# Side-chain swaps in a minibinder against an amidoligase family protein

The target was an amidoligase family protein from Eubacteriales.

Target sequence: FRDQYFGCEIELTGINRATAAQTLADLFGTRAEHSGGGYDAYRVKDLDSKEWKIVRDSSIHPECRRRSVLIGETYKVELNSPKLEYGEMEKLQEVVRSLRRAGGIVNDSCGMHVHVDASKHTPQPVFGAGRCHGTQRVHRHCEG

Starting minibinder: QLTVEERIERIKARIARAKDPNSPFIIQLKIYLAILEELLANPGTKLPVNMGLPGRPPRFLTEEDLNQ

Folding the sequences together gives this model.
Amino acid sequence: FRDQYFGCEIELTGINRATAAQTLADLFGTRAEHSGGGYDAYRVKDLDSKEWKIVRDSSIHPECRRRSVLIGETYKVELNSPKLEYGEMEKLQEVVRSLRRAGGIVNDSCGMHVHVDASKHTPQPVFGAGRCHGTQRVHRHCEG
Amino acid sequence: QLTVEERIERIKARIARAKDPNSPFIIQLKIYLAILEELLANPGTKLPVNMGLPGRPPRFLTEEDLNQ
């Protein structure tokens, strides 16, 4: 596990993209850079120089718990983590906690994707399992 | 449908019985659980609707994935 990396894409609403990016900048003590483009991207480096992104995700249904807030497409927020090591899980939790405390919420339109880079993983023996464990077979087994 | 609390409990149980605690699937569950715990500290948090697996297109995490 120590030699494995992971990345996360977390969809949320409740705050707009600029607020989400500033929340990360405040947490890290760095700056948010608004690069724009078709995804209205914001980039924020942490103190290890890893880059966190805030982007638009059109599939999100925007929502805000505060009744006086005009909500629109800027409330369609996706957090993209950089490539993280397992020891950085607490940093990821601090990021999520900070976004939640800033007003971030999730609803039924929001998803979360976690991907693990297993290129250096050494599997433990698996007894009694009926599933295929071959990497080639796993790569060819695509179901939607 | 499972409540958020029931899903968390099933994820914890699946992790606890893992034969390979460092498999990519179990590591995904550990990370997913860590994020869920932070999201659920906020009233009104709803459960995310999908989870991607390594080397595969994103898909919903099913009860079958958790039960094996």

All structures and binding effects described here were computed, not measured.

## 1. S23E, T45W, M51Y and G55H

Together, S23E, T45W, M51Y and G55H decreased predicted affinity relative to the starting design, which remained the baseline. Binder loop residue T45 had only grazed target V106, whereas W45 lay against target R65, R100, G104 and I105. In the binder's strand, Y51 exchanged marginal contacts for packing on target V106, C110 and M112. Binder positions 23 and 55 had no stable contact before or after. The pose shifted, and the added packing did not explain the loss.

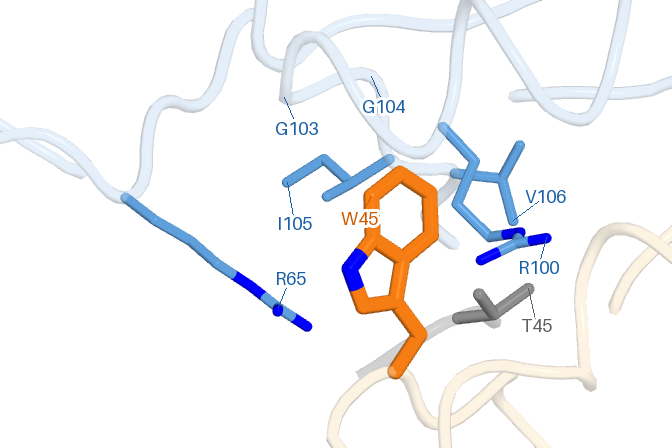
T45W near target R65, R100, G104 and I105, with the old side chain gray, the new one orange and target residues blue. The close-ups each come from a single predicted structure, whose polar contacts are dashed; the text follows the consensus of the predictions, so the two can differ.

## 2. P43W and K46R

The variant with the loop swaps P43W and K46R ranked lower. In the baseline, binder P43 brushed target R65, while binder K46 formed a backbone hydrogen bond with target V106 and rested on N107. The variant could not be placed reliably, so the responsible swap was unclear.

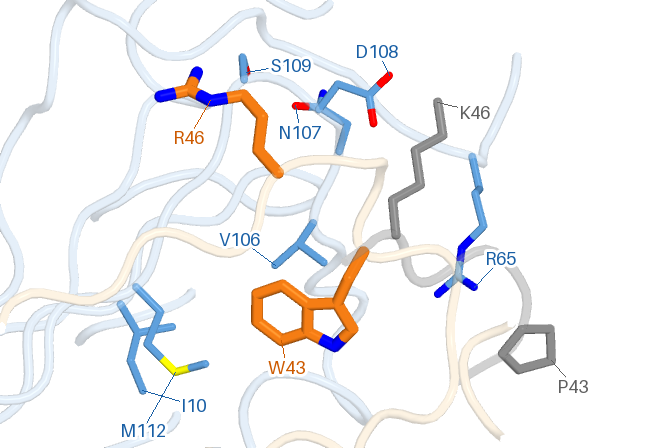
P43W and K46R superimposed on the earlier pose, near target R65, V106 and N107.

## 3. N42E

N42E left predicted affinity about the same and was not kept. In this binder loop, asparagine had hydrogen-bonded to target R65 and leaned on R100. Glutamate instead formed a salt bridge with R65 in a shifted pose. The charge suited its arginine neighbour, but the lost R100 contact may have offset any benefit.

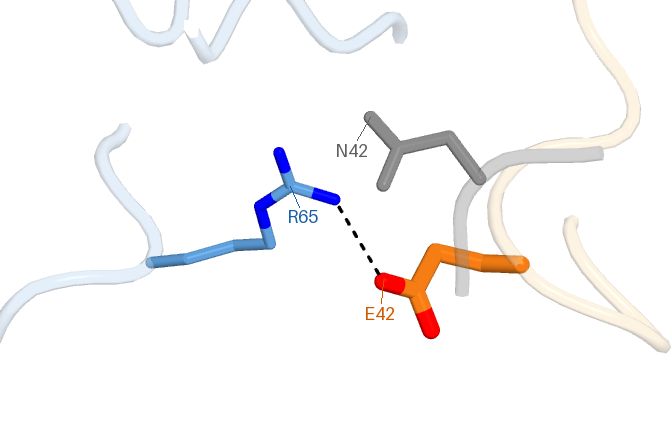
N42E beside target R65, with the old binder superimposed on the new pose.

## 4. I35F

I35F was predicted to diminish binding sharply. From the binder's second helix, I35 had reached a hydrophobic patch formed by target C8, I10, L92 and M112. With phenylalanine, no dependable pose emerged. Both side chains are nonpolar, so the larger, rigid ring was probably a poor fit for the space.

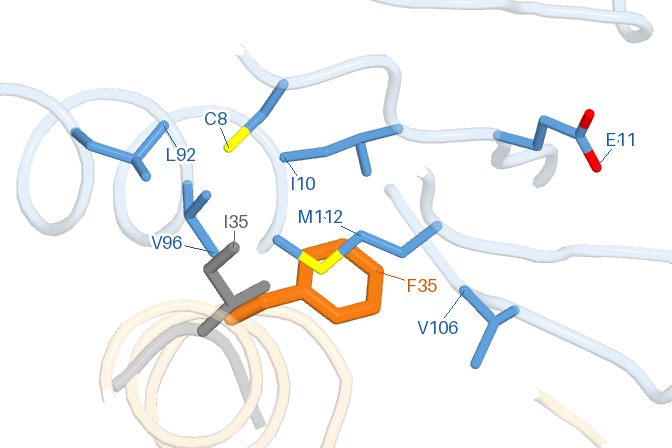
I35F among target C8, I10, L92 and M112.

## 5. E38W

E38W produced a far poorer predicted binder. E38, on the same binder helix, had packed against target Q93, V96 and R97 and formed salt bridges with R97 and R100. Tryptophan added bulk and removed the charge that complemented these arginines. Either change could have mattered, as the variant's placement was uncertain.

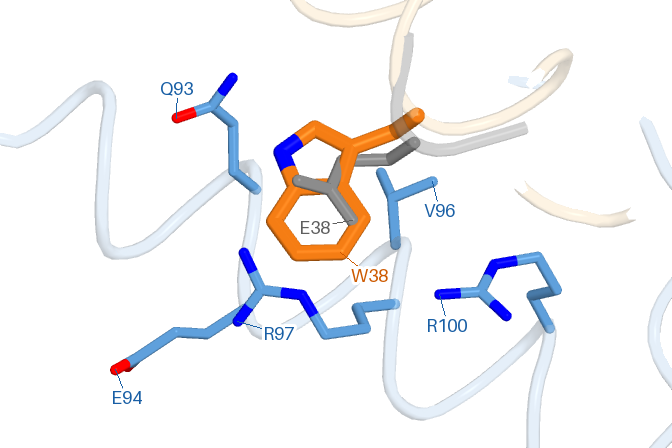
E38W overlaid on the earlier pose, near target Q93, V96, R97 and R100.

## 6. A34H and I35W

With A34H and I35W, predicted affinity decreased steeply. Binder A34 had sat against target M89 and Q93, next to the hydrophobic contacts of binder I35. No reliable pose was obtained. Crowding by an aromatic ring at position 35 would agree with variant 4, although the histidine may also have contributed.

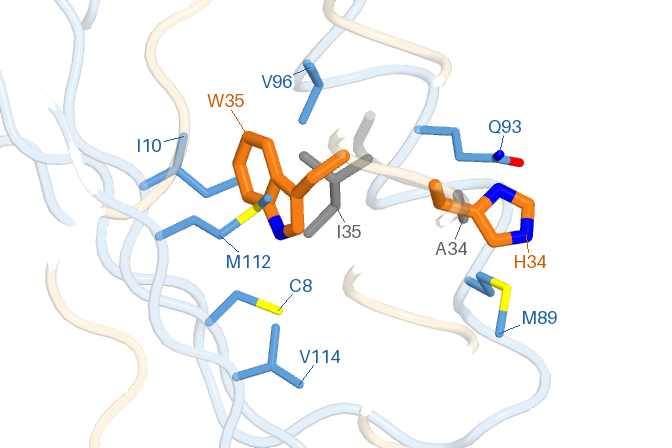
A34H and I35W overlaid on the earlier pose, near target C8, I10, M89, Q93 and M112.

## 7. I31L, L39A, P43A and R56A

The combination of I31L, L39A, P43A and R56A ranked far lower. Binder I31 had contacted target F6 and V114, and binder L39 had covered target V96 and V106. The other two positions had little or no contact. Trimming L39 and reshaping position 31 plausibly weakened hydrophobic packing, but there was no trustworthy pose in which to check this.

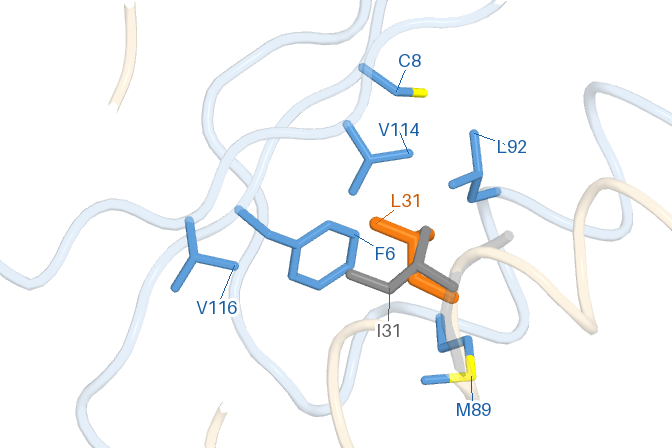
I31L near target F6, M89, L92 and V114.

## 8. Q28A, I31V, P48K and M51I

Q28A, I31V, P48K and M51I jointly increased predicted affinity, and this variant became the baseline. In the binder's helix, A28 lost the glutamine's hydrogen bond to target V114 but still touched that residue. Binder V31 kept target F6 and V114 and added M89, while binder I51 remained peripheral.

In the binder's strand, K48 gained a backbone hydrogen bond with target M112. The pose shifted: binder L47, V49 and N50 settled on target G111, M112 and H113, respectively, and binder Y32 and L36 left target M112. Proline lacks a backbone NH, so its removal may have eased strand pairing, though no swap was tested alone.

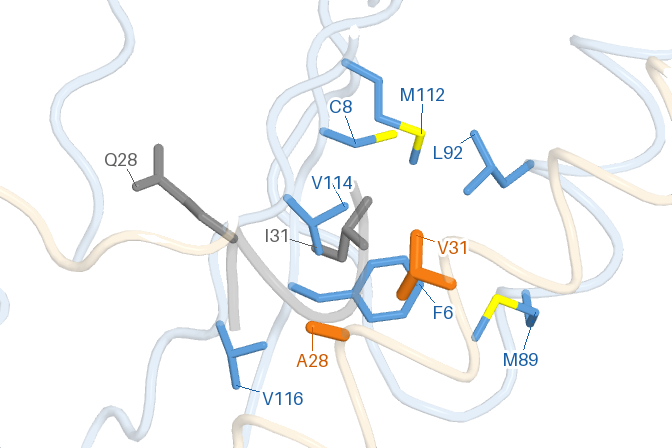
I31V and Q28A near target F6, M89, V114 and V116.

## 9. V31F and A34I

Adding V31F and A34I gave a poorer predicted binder than the new baseline. Binder F31 retained the valine's partners and also reached target L84, Y86 and L92. Binder I34 stayed on target M89 and Q93 but lost the backbone hydrogen bond to Q93. As the pose moved, binder I27 and A28 left target V116 and V114, suggesting that the extra bulk cost contacts elsewhere along the helix.

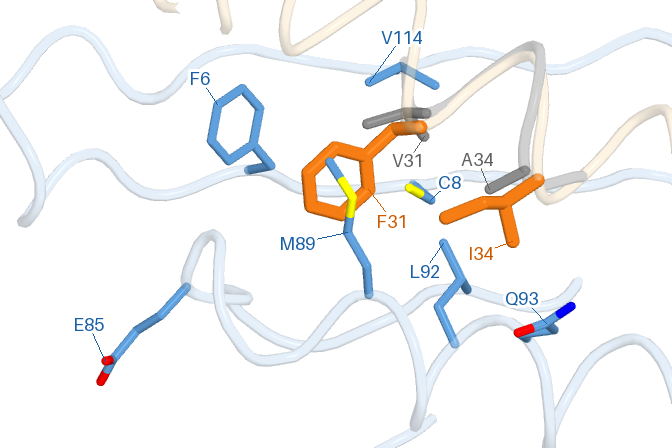
V31F and A34I near target F6, M89, L92 and Q93.

## 10. V31Y

V31Y ranked about level with the baseline and was not carried forward. The tyrosine lay against target F6, Y86 and M89 and hydrogen-bonded to the Y86 backbone, but gave up V114. Binder I27 and A28 again left target V116 and V114 in a shifted pose. An aromatic ring was thus tolerated here, with gains and losses apparently in balance.

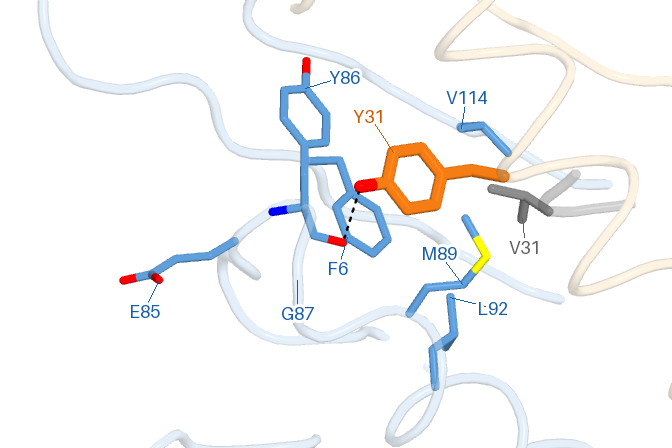
V31Y near target F6, Y86, M89 and V114.

## 11. G52S

G52S was predicted to boost binding greatly and entered the baseline. Glycine in the binder's strand had only skimmed target H113 and V114. Serine hydrogen-bonded to target H113, packed against H113 and H115, and paired its backbone with those of V114 and V116. Elsewhere, binder Y32, I35 and L40 gained contacts with target M112, C8 and I105, respectively, while binder A28 lost target V114.

Serine is less flexible than glycine and favors strands more. It probably steadied the pairing with the target's strand while offering a small polar group to the adjacent histidine.

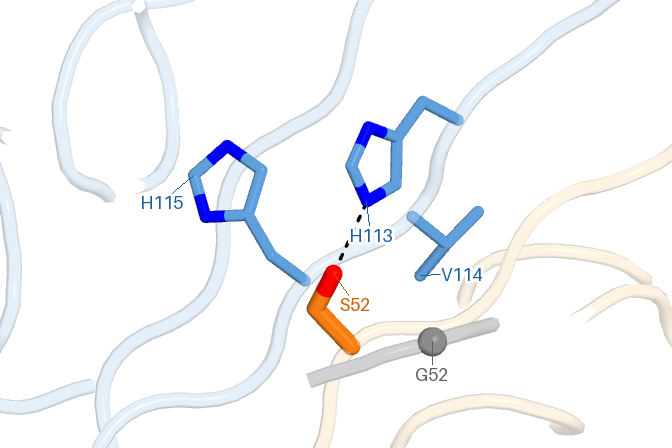
G52S alongside target H113, V114 and H115.

## 12. A34T, T45E, K48V and I51Q

A34T, T45E, K48V and I51Q together caused a large decrease in predicted affinity. Binder T34 still met target M89 and Q93, though without the backbone hydrogen bond. The other swapped residues had no lasting contact, so position 45 lost target N107 and position 48 lost its pairing with target M112. The pose shifted, and binder L40 separated from target R100, I105 and V106. Detachment of this loop and strand segment was a likely cause.

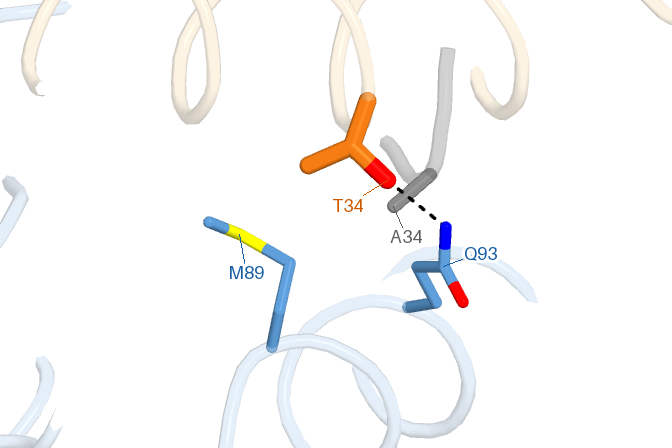
A34T beside target M89 and Q93.

## 13. V31K, L39M, N42P and L53I

The variant carrying V31K, L39M, N42P and L53I ranked much lower. Binder K31 hydrogen-bonded to the backbone of target Y86 but brought a charge near the nonpolar F6 and M89. Binder M39 kept target V106 and traded V96 for I10 and M112. Proline at binder position 42 lost hydrogen bonds to target E63 and the V106 backbone, and binder I53 scarcely reached target V116, on which leucine had rested. Any of these changes could have contributed.

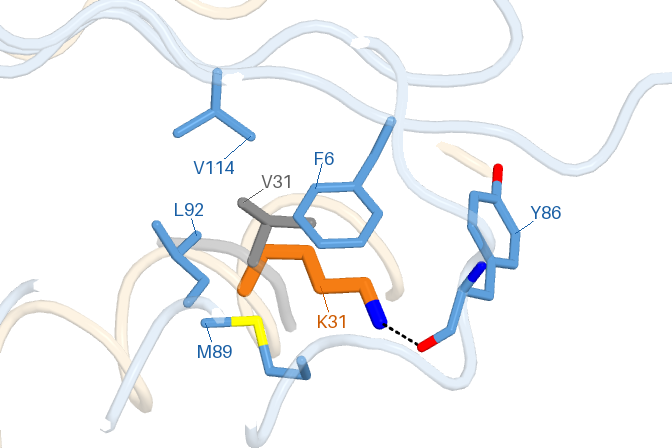
V31K near target F6, Y86 and M89.

## 14. Y32M and N50R

Y32M with N50R yielded a better predicted binder, which became the baseline. In the binder's helix, M32 kept target M112 and added V114, perhaps because a flexible nonpolar chain conformed well to that surface. In its strand, R50 preserved the backbone bonds to target M112 and V114 and the packing on H113.

Binder L36 regained target M112, and binder L47 and K48 engaged target C110. However, binder A34 and N42 lost backbone hydrogen bonds, and binder L53 left target V116. The gain could not be assigned to either swap alone.

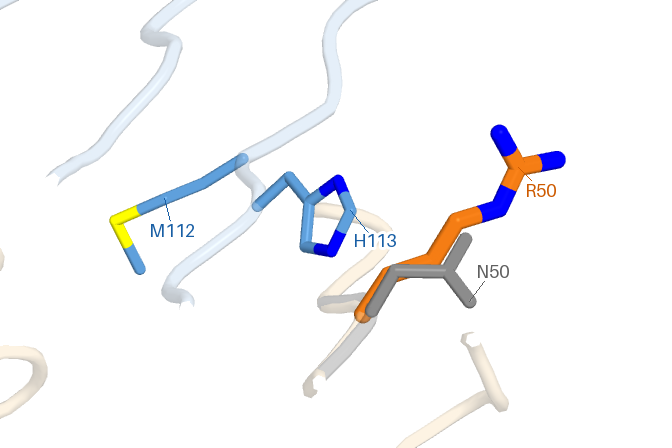
N50R beside target M112 and H113.

## 15. I35L and R50L

I35L and R50L had little net effect on predicted affinity, and the baseline stood. Binder L35 occupied the same patch of target C8, I10, L92 and M112, consistent with a site suited to aliphatic residues of this size. Binder L50 retained the backbone pairing and the contact with target H113, so neither required arginine. Binder M32 and V49 lost their packing on target M112.

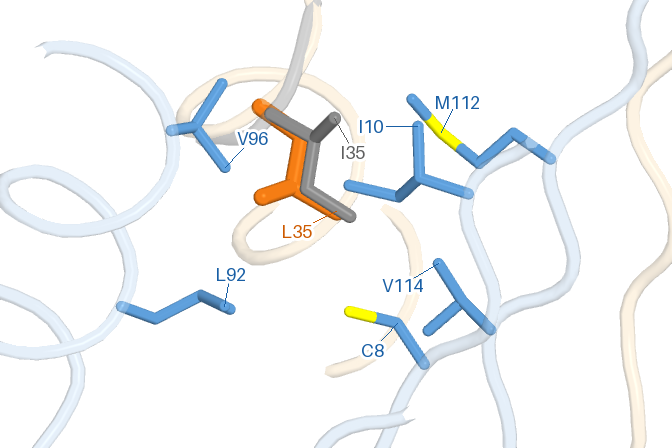
I35L among target C8, I10, L92 and M112.

## 16. N22I

N22I ranked about the same as the baseline and was not adopted. This binder loop position hydrogen-bonded to target Q4 through its backbone in both designs, which probably explained why the side chain mattered little.

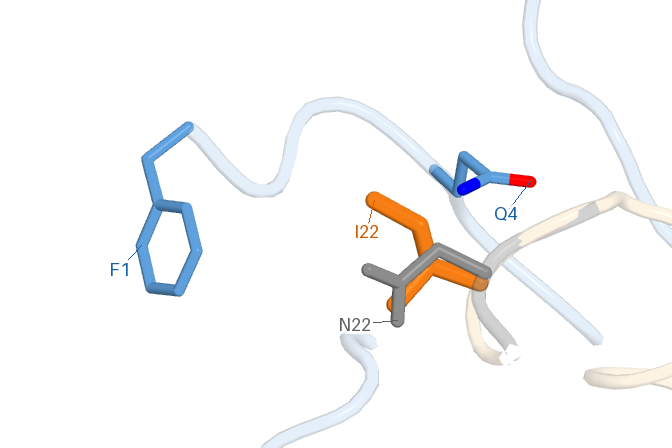
N22I near target F1 and Q4.

## 17. L47I

After L47I, predicted binding was essentially unchanged, and leucine was retained. From the binder loop just before the strand, isoleucine still contacted target V106 and C110 but no longer G111 or M112. The latter contacts appeared dispensable at this position.

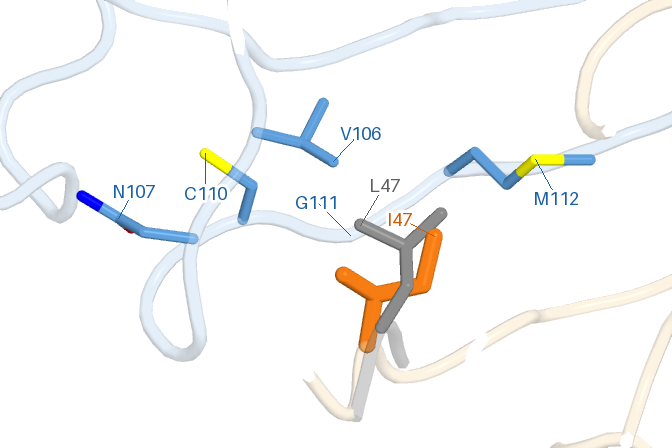
L47I near target V106, C110, G111 and M112.

## 18. M32L, L47Y, S52L and P57V

M32L, L47Y, S52L and P57V were together predicted to diminish binding. Binder Y47 kept its packing and added hydrogen bonds to the backbones of target E11 and G111. Binder L52 preserved strand pairing but lost target H113, binder L32 lost target V114, and position 57 stayed off the interface. The backbone bond from binder K48 to target C110 also disappeared. These losses may have outweighed the tyrosine's new bonds.

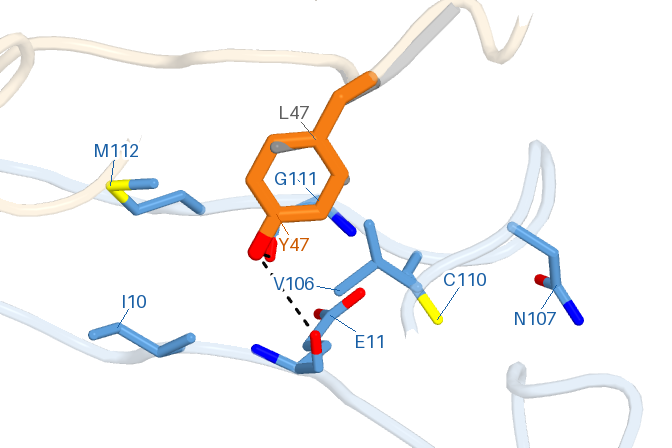
L47Y near target E11, V106, C110, G111 and M112.

## 19. V31F, L47R, K48V and G55A

With V31F, L47R, K48V and G55A, the design ranked far lower. It adopted a different pose, in which binder F31 again made broad hydrophobic contact and position 55 still had no stable partner. Binder R47 hydrogen-bonded to the backbone of target V106 but left C110, G111 and M112. Binder V48 lost the backbone pairing with target C110 and M112. As in variant 12, K48V accompanied local unpairing of the strand, although neither variant isolated it.

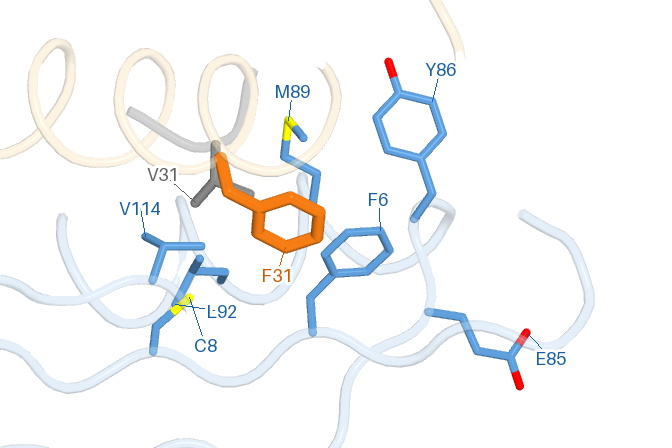
V31F near target F6, Y86, M89, L92 and V114, with the old binder superimposed on the new pose.

## Final design and target preferences

Variant 14 was the best overall and ranked far higher than the start, with a confidently predicted interface. It carried Q28A, I31V, Y32M, P48K, N50R, M51I and G52S.

Final sequence: QLTVEERIERIKARIARAKDPNSPFIIALKVMLAILEELLANPGTKLKVRISLPGRPPRFLTEEDLNQ

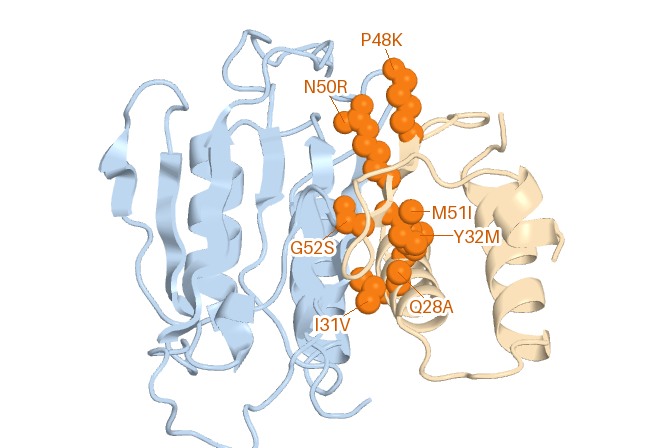
The final complex, with the target pale blue, the binder pale orange and side chains that differ from the start as orange spheres.

The predictions favored a binder strand whose positions 48, 50 and 52 paired with the target backbone from C110 to V116. Serine at 52, which also bonded to target H113, had the clearest support. Lysine at 48 accompanied pairing that was absent with proline or valine, whereas position 50 accepted varied side chains.

On the binder's helix, the predictions favored isoleucine or leucine at 35 for the hydrophobic patch, and glutamate at 38 opposite target R97 and R100. Valine or tyrosine served at binder position 31, and the best design had methionine at 32 and alanine at 34. In the following loop it kept leucine at 39, with leucine or isoleucine acceptable at 47.

The clearest swaps to avoid were an aromatic residue at 35 and tryptophan at 38. Larger residues at 34 and valine at 48 were also suspect, but were tested only in combinations. Added packing or hydrogen bonds generally brought no predicted benefit when existing helix contacts or strand pairing were lost in exchange.